# Interface mutations in a minibinder designed against SAP18

The target is histone deacetylase complex subunit SAP18 from Heterotrichida.

Target sequence: MDRRRIDRKKTCPLLLRVFWKEEQEISPESLKNRGNELEQDEVRLYTWKDATFREIADMLKEHIPGTRRKNAELNFYFIRPNLEGGLERKDIGTVNTIKRGEVDFMTLNQLRFVTGDYLGLTIKYTWNNLKDLYSV

Starting binder sequence: MKLSIKEKKKEVRKIRNKLKKILEEVEKLFAKAKPKSEEERKLLFNARWHMRAYLDQIIFILEWLLFKLEEEEEEEEEEGGGGEEEEEEE

Computed backbone of the complex, before any changes:
């Protein structure tokens, strides 16, 4: 019987490449020729298949300032190869930085993450965040 | 003969560095490829994608192993009377 929990002290983590934008969706075409060089729009995380998207959002707070803003909405999606020699997007859902939701409890394993998948992130600010961002 | 933690780290770094060079060579190979048909283009794209993904993951595993060996080395130094290295190093 397979166990759902992972003993993280004894399990090698996986590589999760996270690509992000504020207020805009990432076009899969913009990543078709992406190499292995680390650039400003990418964060690389070590994690495990039992990681929830709440946990992933929390890890990103150390790397992406926008993910620390109150009531920001973190819209996640996978970017992976298709059968046409390009990339396709598979929507996951939204994690709010302070409000709980159903995506919080979904795991990479439940969403069938596979080696090589990119995790796309669009950060959308709420009306309260926009007032803070554009006010003095 | 058993390898010390420092010797294990050195061997793992050598393999990790070789794999990084292989990844560079693979990327150069695909950059030079000029597909003659749409079918070849699709094939080359998918091959390049998966080769990079798996090589990236293997390199990550070796980097994680180096991290675990560093933790083990620190534990041994703390338990075995840390600071002794300063007396024996040269």
């Amino acid at each position: 019987m397979d166990r759902r929990r992972i003993d993280r002290k004894k399990t090698c983590p996986l590589l999760l490449r996270v690509f992000w934008k504020e207020e805009q969706e990432i076009s899969p075409e913009s990543l078709k020729n992406r190499g292995n060089e680390l650039e400003q729009d990418e964060v690389r995380l070590y994690t495990w298949k039992d990681a929830t998207f709440r946990e992933i959002a929390d890890m990103l707070k150390e790397h992406i300032p926008g993910t620390r803003r109150k009531n920001a909405e973190l819209n996640f999606y996978f970017i992976r190869p298709n059968l046409e020699g390009g990339l396709e997007r598979k929507d996951i859902g939204t994690v709010n930085t302070i409000k709980r939701g159903e995506v919080d409890f979904m795991t990479l394993n439940q969403l069938r993450f596979v080696t090589g998948d990119y995790l796309g992130l669009t950060i959308k600010y709420t009306w309260n965040n926009l007032k803070d961002l554009y006010s003095v | 003969m058993k390898l010390s933690i420092k010797e294990k780290k050195k061997e793992v770094r050598k393999i990790r560095n070789k794999l990084k060079k292989i990844l560079e060579e693979v990327e150069k190979l695909f950059a030079k490829a000029k597909p003659k048909s749409e079918e070849e283009r699709k094939l080359l794209f998918n091959a390049r994608w998966h080769m990079r993904a798996y090589l990236d993951q293997i390199i990550f595993i070796l980097e994680w192993l180096l991290f675990k060996l560093e933790e083990e080395e620190e534990e041994e130094e703390e338990e075995g009377g840390g600071g002794e290295e300063e007396e024996e190093e040269e």

All structures and outcomes described here are computational predictions, not laboratory measurements.

## Round 1. D56→E

Binder D56, on helix 2, forms a salt bridge with target R17, and glutamate lengthens it by one methylene. Computed binding goes up, and this variant becomes the current lead. E56 keeps the salt bridge and also packs against R17, while binder W49 gains contact with target G116. The longer acid probably reaches the arginine more comfortably.

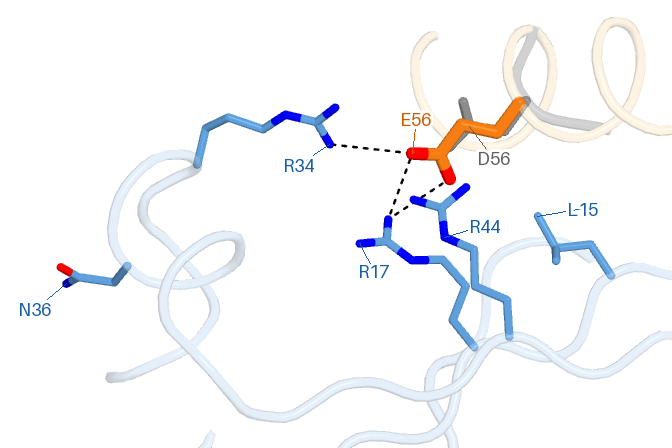
D56→E near target L15, R17 and R44, with the old side chain gray, the new one orange and target residues blue. Throughout, dashed lines are the polar contacts of just the one model drawn; the text goes by what most predictions agree on, which may be fewer bonds.

## Round 2. A53→Q

Glutamine replaces A53, a helix 2 residue that grazes target T115 and G116. The mutation is predicted to weaken binding and is dropped. Q53 rests against G116 and hydrogen-bonds to target Y118, but binder W49, R52 and Y54 lose their respective interactions with G116, Y118 and T115. The larger side chain seems to crowd its neighbours.

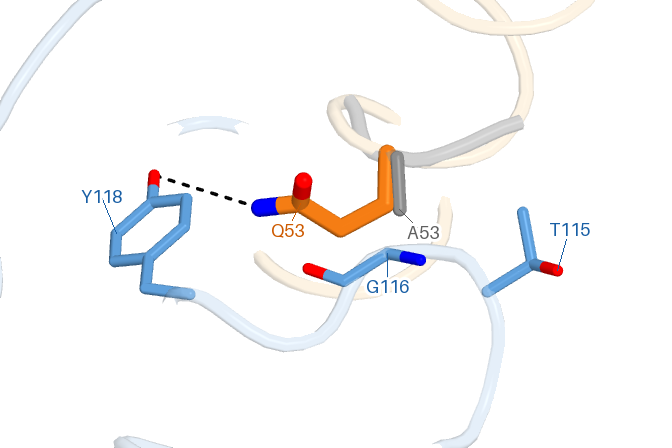
A53→Q beside target T115, G116 and Y118.

## Round 3. N46→A

Binder N46, on helix 2, has no stable target contact and is shortened to alanine. Predicted binding is essentially unchanged, so the current lead stands. Alanine finds no partner either, suggesting that the amide contributes little.

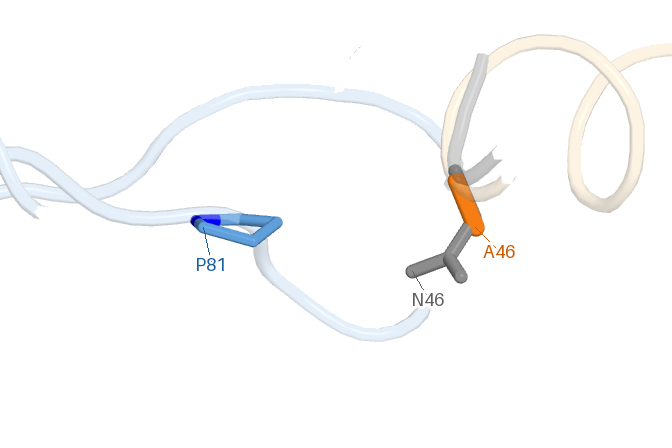
N46→A with target P81.

## Round 4. K34→E

This mutation reverses the charge of K34, a binder loop residue away from the target. Computed binding holds level, and lysine stays. Glutamate is also out of reach, which presumably makes the charge unimportant.

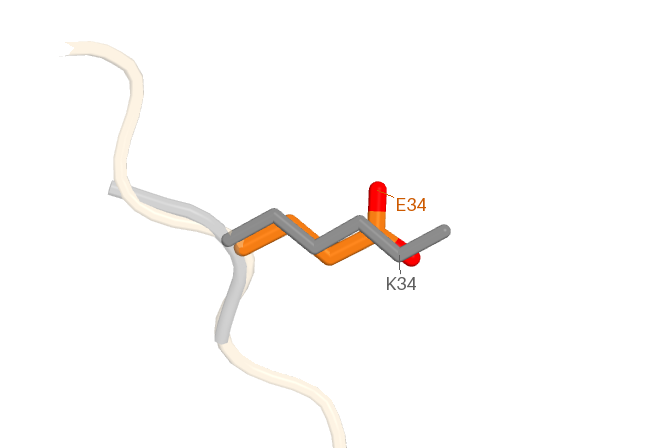
K34→E, with no target residue near enough to draw.

## Round 5. F45→H

Binder F45, on helix 2, lies against target K32, G85, G86 and L87. With histidine in its place, the design is expected to be a much weaker binder and is discarded. The variant cannot be placed on the target with confidence, so its contacts are unknown. A smaller, more polar ring plausibly covers the glycines and leucine less well.

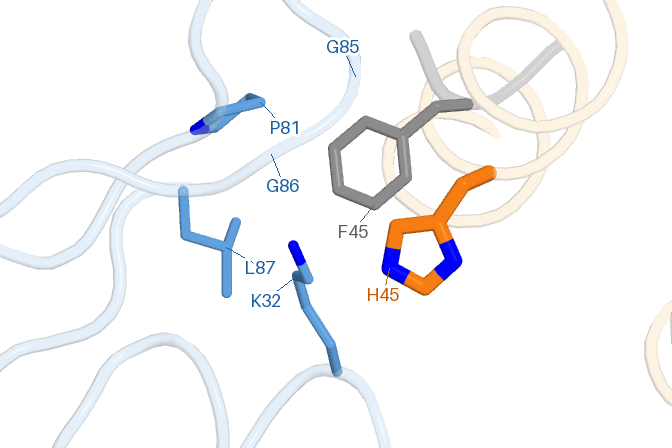
F45→H among target K32, G85, G86 and L87.

## Round 6. R41→F

Phenylalanine replaces R41, which hydrogen-bonds from binder helix 2 to the loop backbone of target E84 and G85. Computed binding goes down sharply, and arginine is retained. F41 touches G85 without those hydrogen bonds, and binder F60 loses contact with target L14. The exposed backbone appears to need a donor, which a phenyl ring cannot supply.

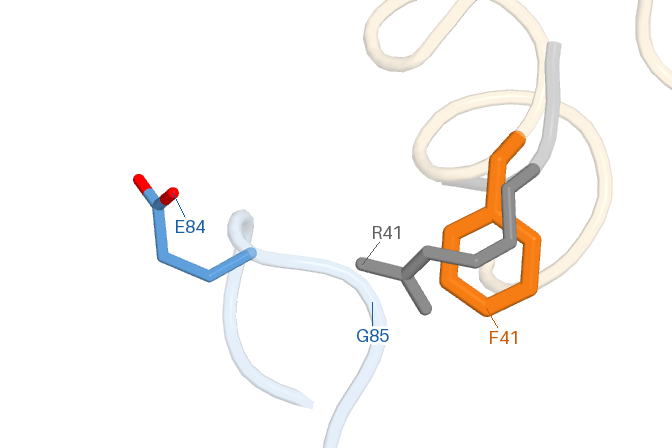
R41→F next to target E84 and G85.

## Round 7. W49→M

Binder W49, on helix 2, spans target P81, L87, G116 and Y118. Changing it to methionine is predicted to weaken binding greatly, so tryptophan remains. M49 reaches only P81 and Y118, and contacts gained by binder R52 and A53 do not compensate. A narrow, flexible chain probably cannot cover this patch as the broad indole does.

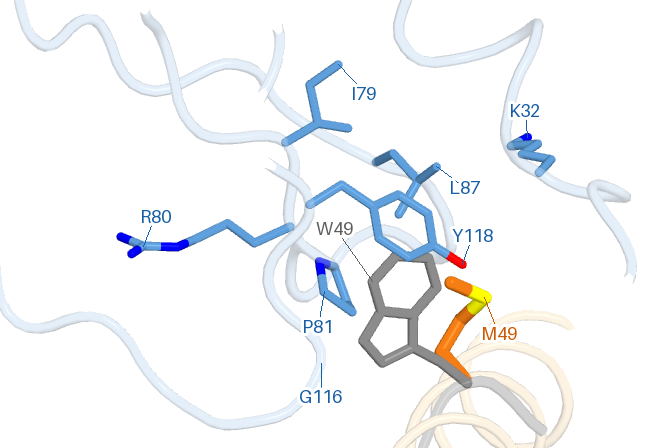
W49→M with target P81, L87, G116 and Y118.

## Round 8. H50→L

Leucine takes the place of H50, a helix 2 residue in marginal contact with target P81. The variant is inferior by the score and is set aside. L50 only brushes target T115. Binder W49 gains a hydrogen bond to the backbone of target G116, but binder R52 loses its bond to target Y118, so the cost may be indirect.

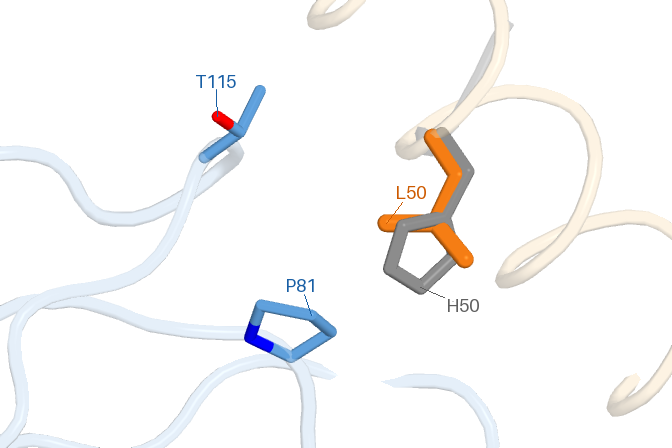
H50→L near target P81 and T115.

## Round 9. R48→K

Binder R48, on helix 2, lacks a consistent target partner, and lysine preserves its charge. Predicted binding stays about the same, and the mutation is not adopted. K48 hydrogen-bonds to target N33, perhaps gaining little over bonding to water.

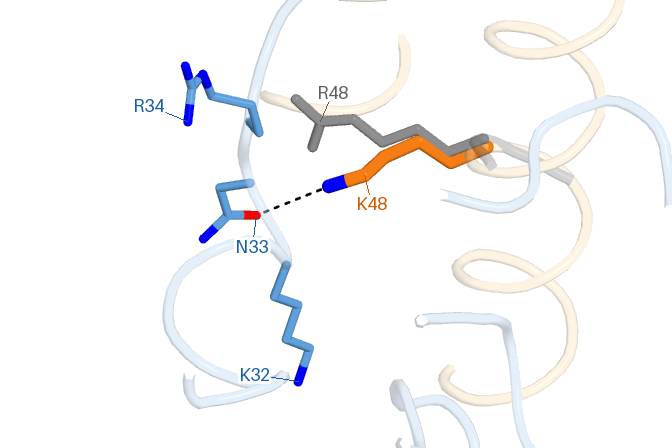
R48→K alongside target K32, N33 and R34.

## Round 10. E27→K

On binder helix 1, E27 makes no lasting target contact and is switched to lysine. Computed binding hardly moves, leaving the current lead in place. K27 skims target G35, while binder R48 and R52 gain hydrogen bonds to target N33 and G116, respectively. These additions bring no evident benefit.

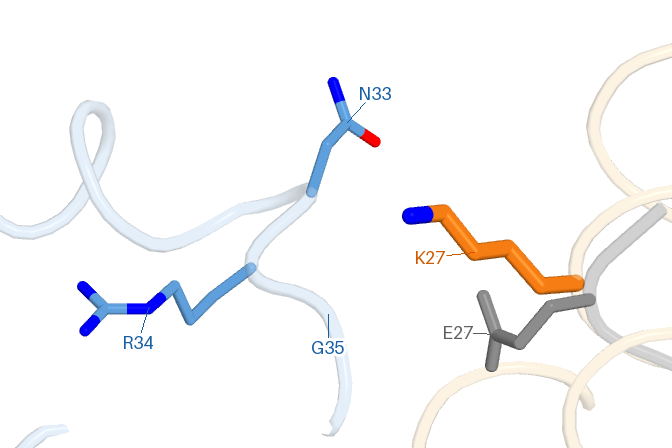
E27→K near target N33, R34 and G35.

## Round 11. K42→H

Binder K42, on helix 2, lies along target E84 and G85 and forms a salt bridge with E84. With histidine here, predicted binding is far weaker, and lysine is kept. H42 preserves the packing and hydrogen-bonds to the E84 backbone, but the salt bridge disappears. Since histidine is mostly neutral, lost charge pairing is the likely cause.

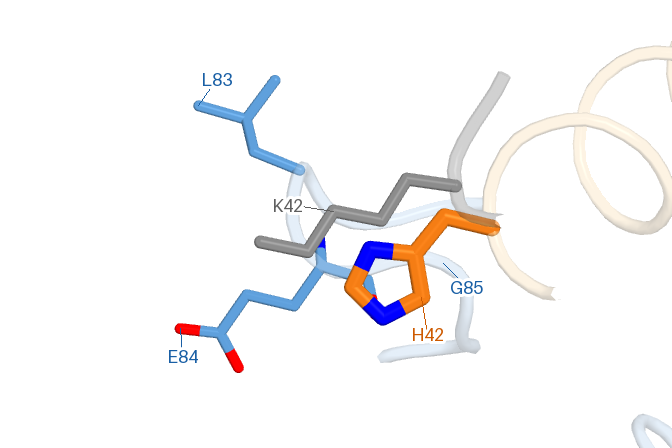
K42→H beside target L83, E84 and G85.

## Round 12. E63→L

Leucine replaces E63, a helix 2 residue with no persistent target contact. The variant is comparable by the score and is not carried forward. L63 also fails to engage the target, so its hydrophobic surface apparently goes unused.

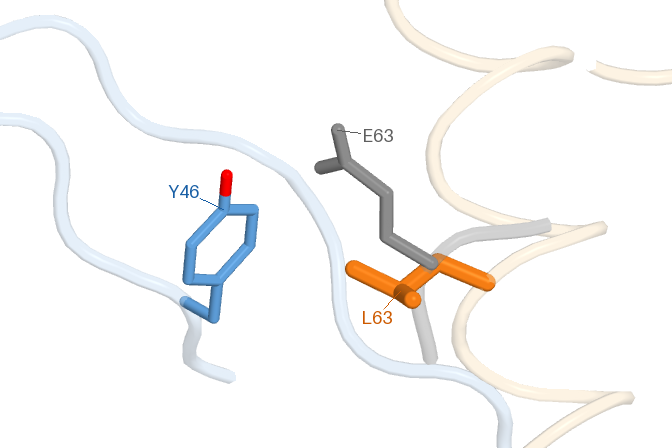
E63→L with target Y46.

## Round 13. F60→V

Binder F60, on helix 2, sits against target L14, L15 and Y46. Substituting the smaller valine is predicted to strengthen binding, making D56→E/F60→V the current lead. V60 contacts target P13, L15 and Y46, and binder R41, E56 and W64 gain packing against target G85, L15 and K10, respectively. Removing bulk may let the whole helix settle more closely.

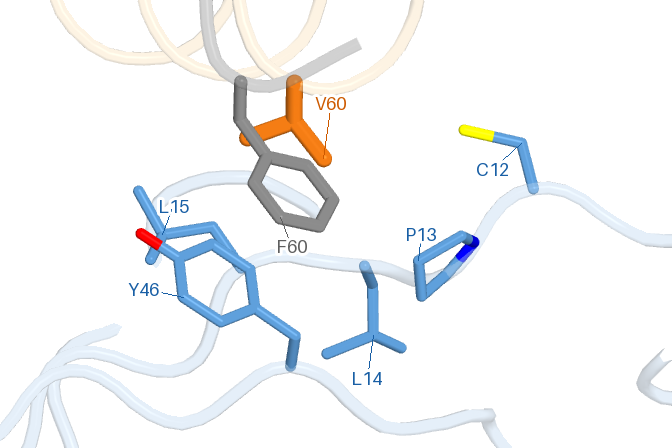
F60→V among target P13, L14, L15 and Y46.

## Round 14. M1→H

M1, in the binder's N-terminal loop, does not engage the target and is changed to histidine. Predicted binding is similar, and methionine stays. H1 likewise makes no stable contact, consistent with its distance from the interface.

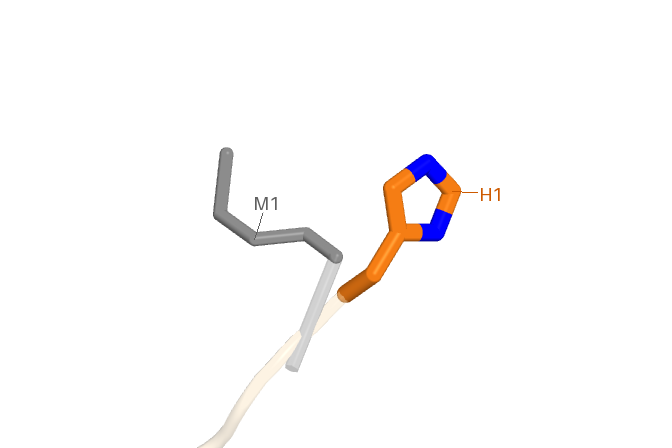
M1→H, with no target residue within drawing range.

## Round 15. V60→M

The longer methionine replaces binder V60, which meets target P13, L15 and Y46. Computed binding goes down, so valine is retained. M60 keeps these partners and adds target L14, and binder E63 hydrogen-bonds to target Y46, but binder W64 loses target K10. Extra bulk probably disturbs the seating of the helix despite the added local contact.

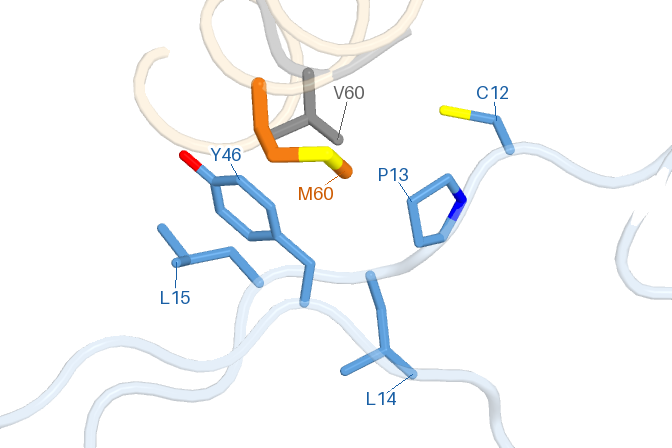
V60→M against target P13, L14, L15 and Y46.

## Round 16. L62→A

Binder L62, on helix 2, has no regular target partner and is trimmed to alanine. The design is expected to bind about as well, and the current lead is unchanged. A62 also stays clear of the target, suggesting little role in recognition.

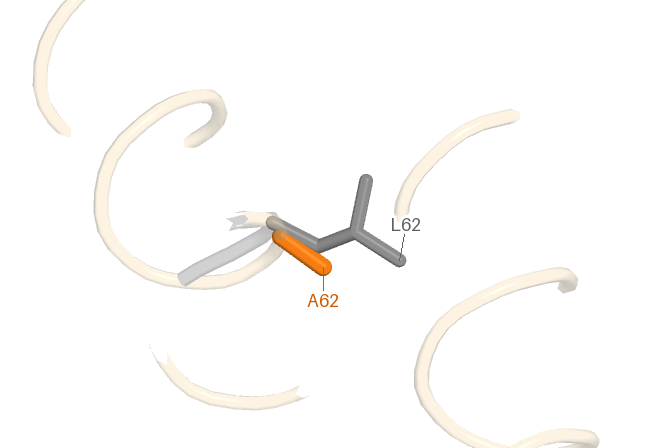
L62→A, with no target residue close enough to show.

## Round 17. I61→N

Binder I61, on helix 2, touches target C12 and is exchanged for polar asparagine. Computed binding shows little change, and isoleucine remains. N61 still touches C12, so this contact seems tolerant of polarity. Elsewhere, binder Q57 gains target L14, binder V60 loses target P13, and binder R48 and R52 approach the similarly charged target R34.

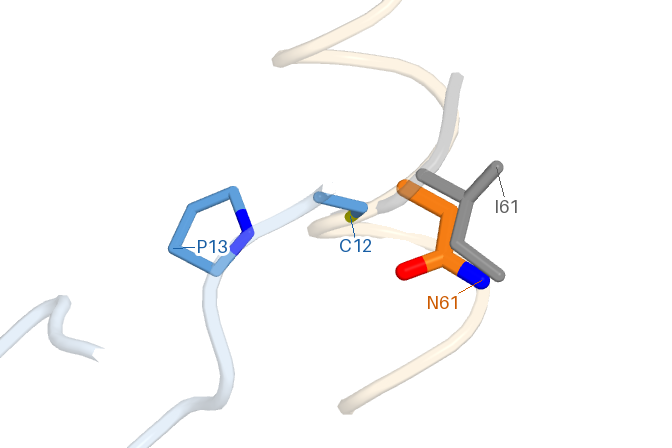
I61→N beside target C12 and P13.

## Round 18. K42→R

Arginine replaces binder K42, the salt-bridge partner of target E84. The two designs are about equal by the score, so lysine stays. R42 retains the bridge and the packing against target E84 and G85. Together with the histidine result, this suggests that positive charge matters more than exact shape.

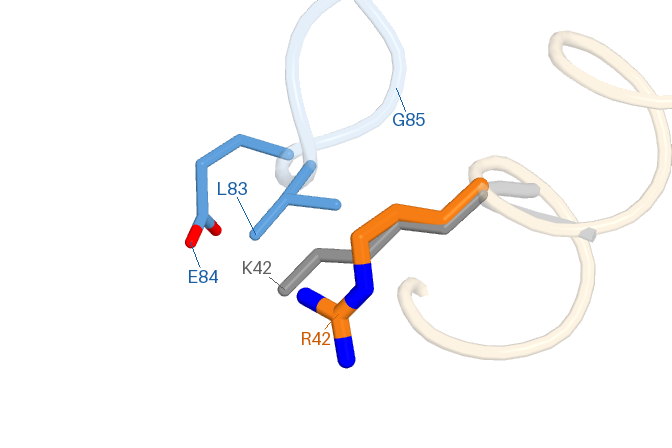
K42→R next to target L83, E84 and G85.

## Round 19. V60→N

Binder V60, nestled against target P13, L15 and Y46, becomes asparagine, which is similar in size but polar. Predicted binding is weaker, and the mutation is rejected. N60 hydrogen-bonds to the P13 backbone and keeps Y46 but loses L15. Although some contacts form around target N33 and N36, binder E56 loses a salt bridge to target R44, and binder Q57 loses its bonds to the backbone of target P13 and L15. The site appears to require nonpolar character as well as compactness.

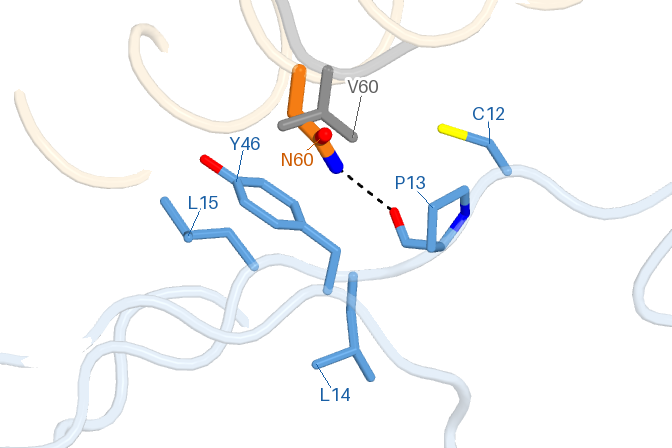
V60→N with target P13, L15 and Y46.

## The final design

The best design overall carries D56→E/F60→V and is expected to be a much stronger binder than the starting design, with a confidently predicted interface.

Final binder sequence: MKLSIKEKKKEVRKIRNKLKKILEEVEKLFAKAKPKSEEERKLLFNARWHMRAYLEQIIVILEWLLFKLEEEEEEEEEEGGGGEEEEEEE

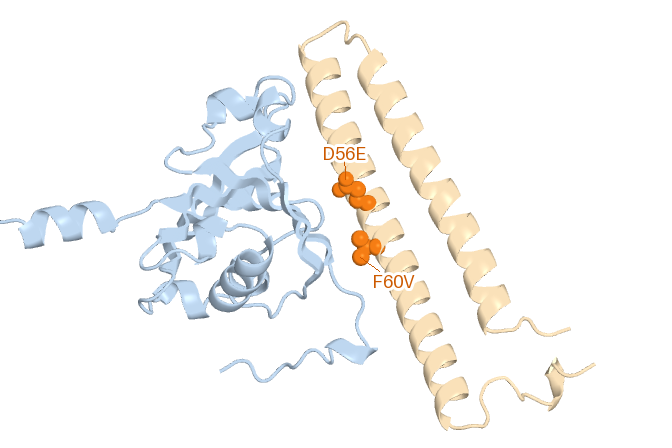
The final complex, with the target pale blue, the binder pale orange and the D56→E/F60→V side chains as orange spheres.

## What the predictions favor

Binder helix 2 carries the modelled interface. At one end, the predictions favor a hydrogen-bond donor such as R41 for the backbone of target E84 and G85, and lysine or arginine at binder position 42 to pair with E84. They also favor large aromatics: binder F45 over target G85 to L87, and binder W49 over target P81, L87, G116 and Y118.

In the middle, glutamate is preferred to aspartate at binder position 56, where it pairs with target R17 and R44 in the final model. Position 60 is best served by a compact hydrophobic residue, with valine fitting target P13, L15 and Y46. Binder R52, Y54, Q57, W64 and K68 also contact the target, but their preferences are untested, while position 61 tolerates asparagine.

The largest predicted losses come from removing the donor at binder position 41, the charge at 42, or the hydrophobic rings at 45 and 49. The predictions also disfavor leucine at 50, enlarging A53 to glutamine, and bulk or polarity at 60. Mutations at positions without stable target contacts leave computed binding about where it was.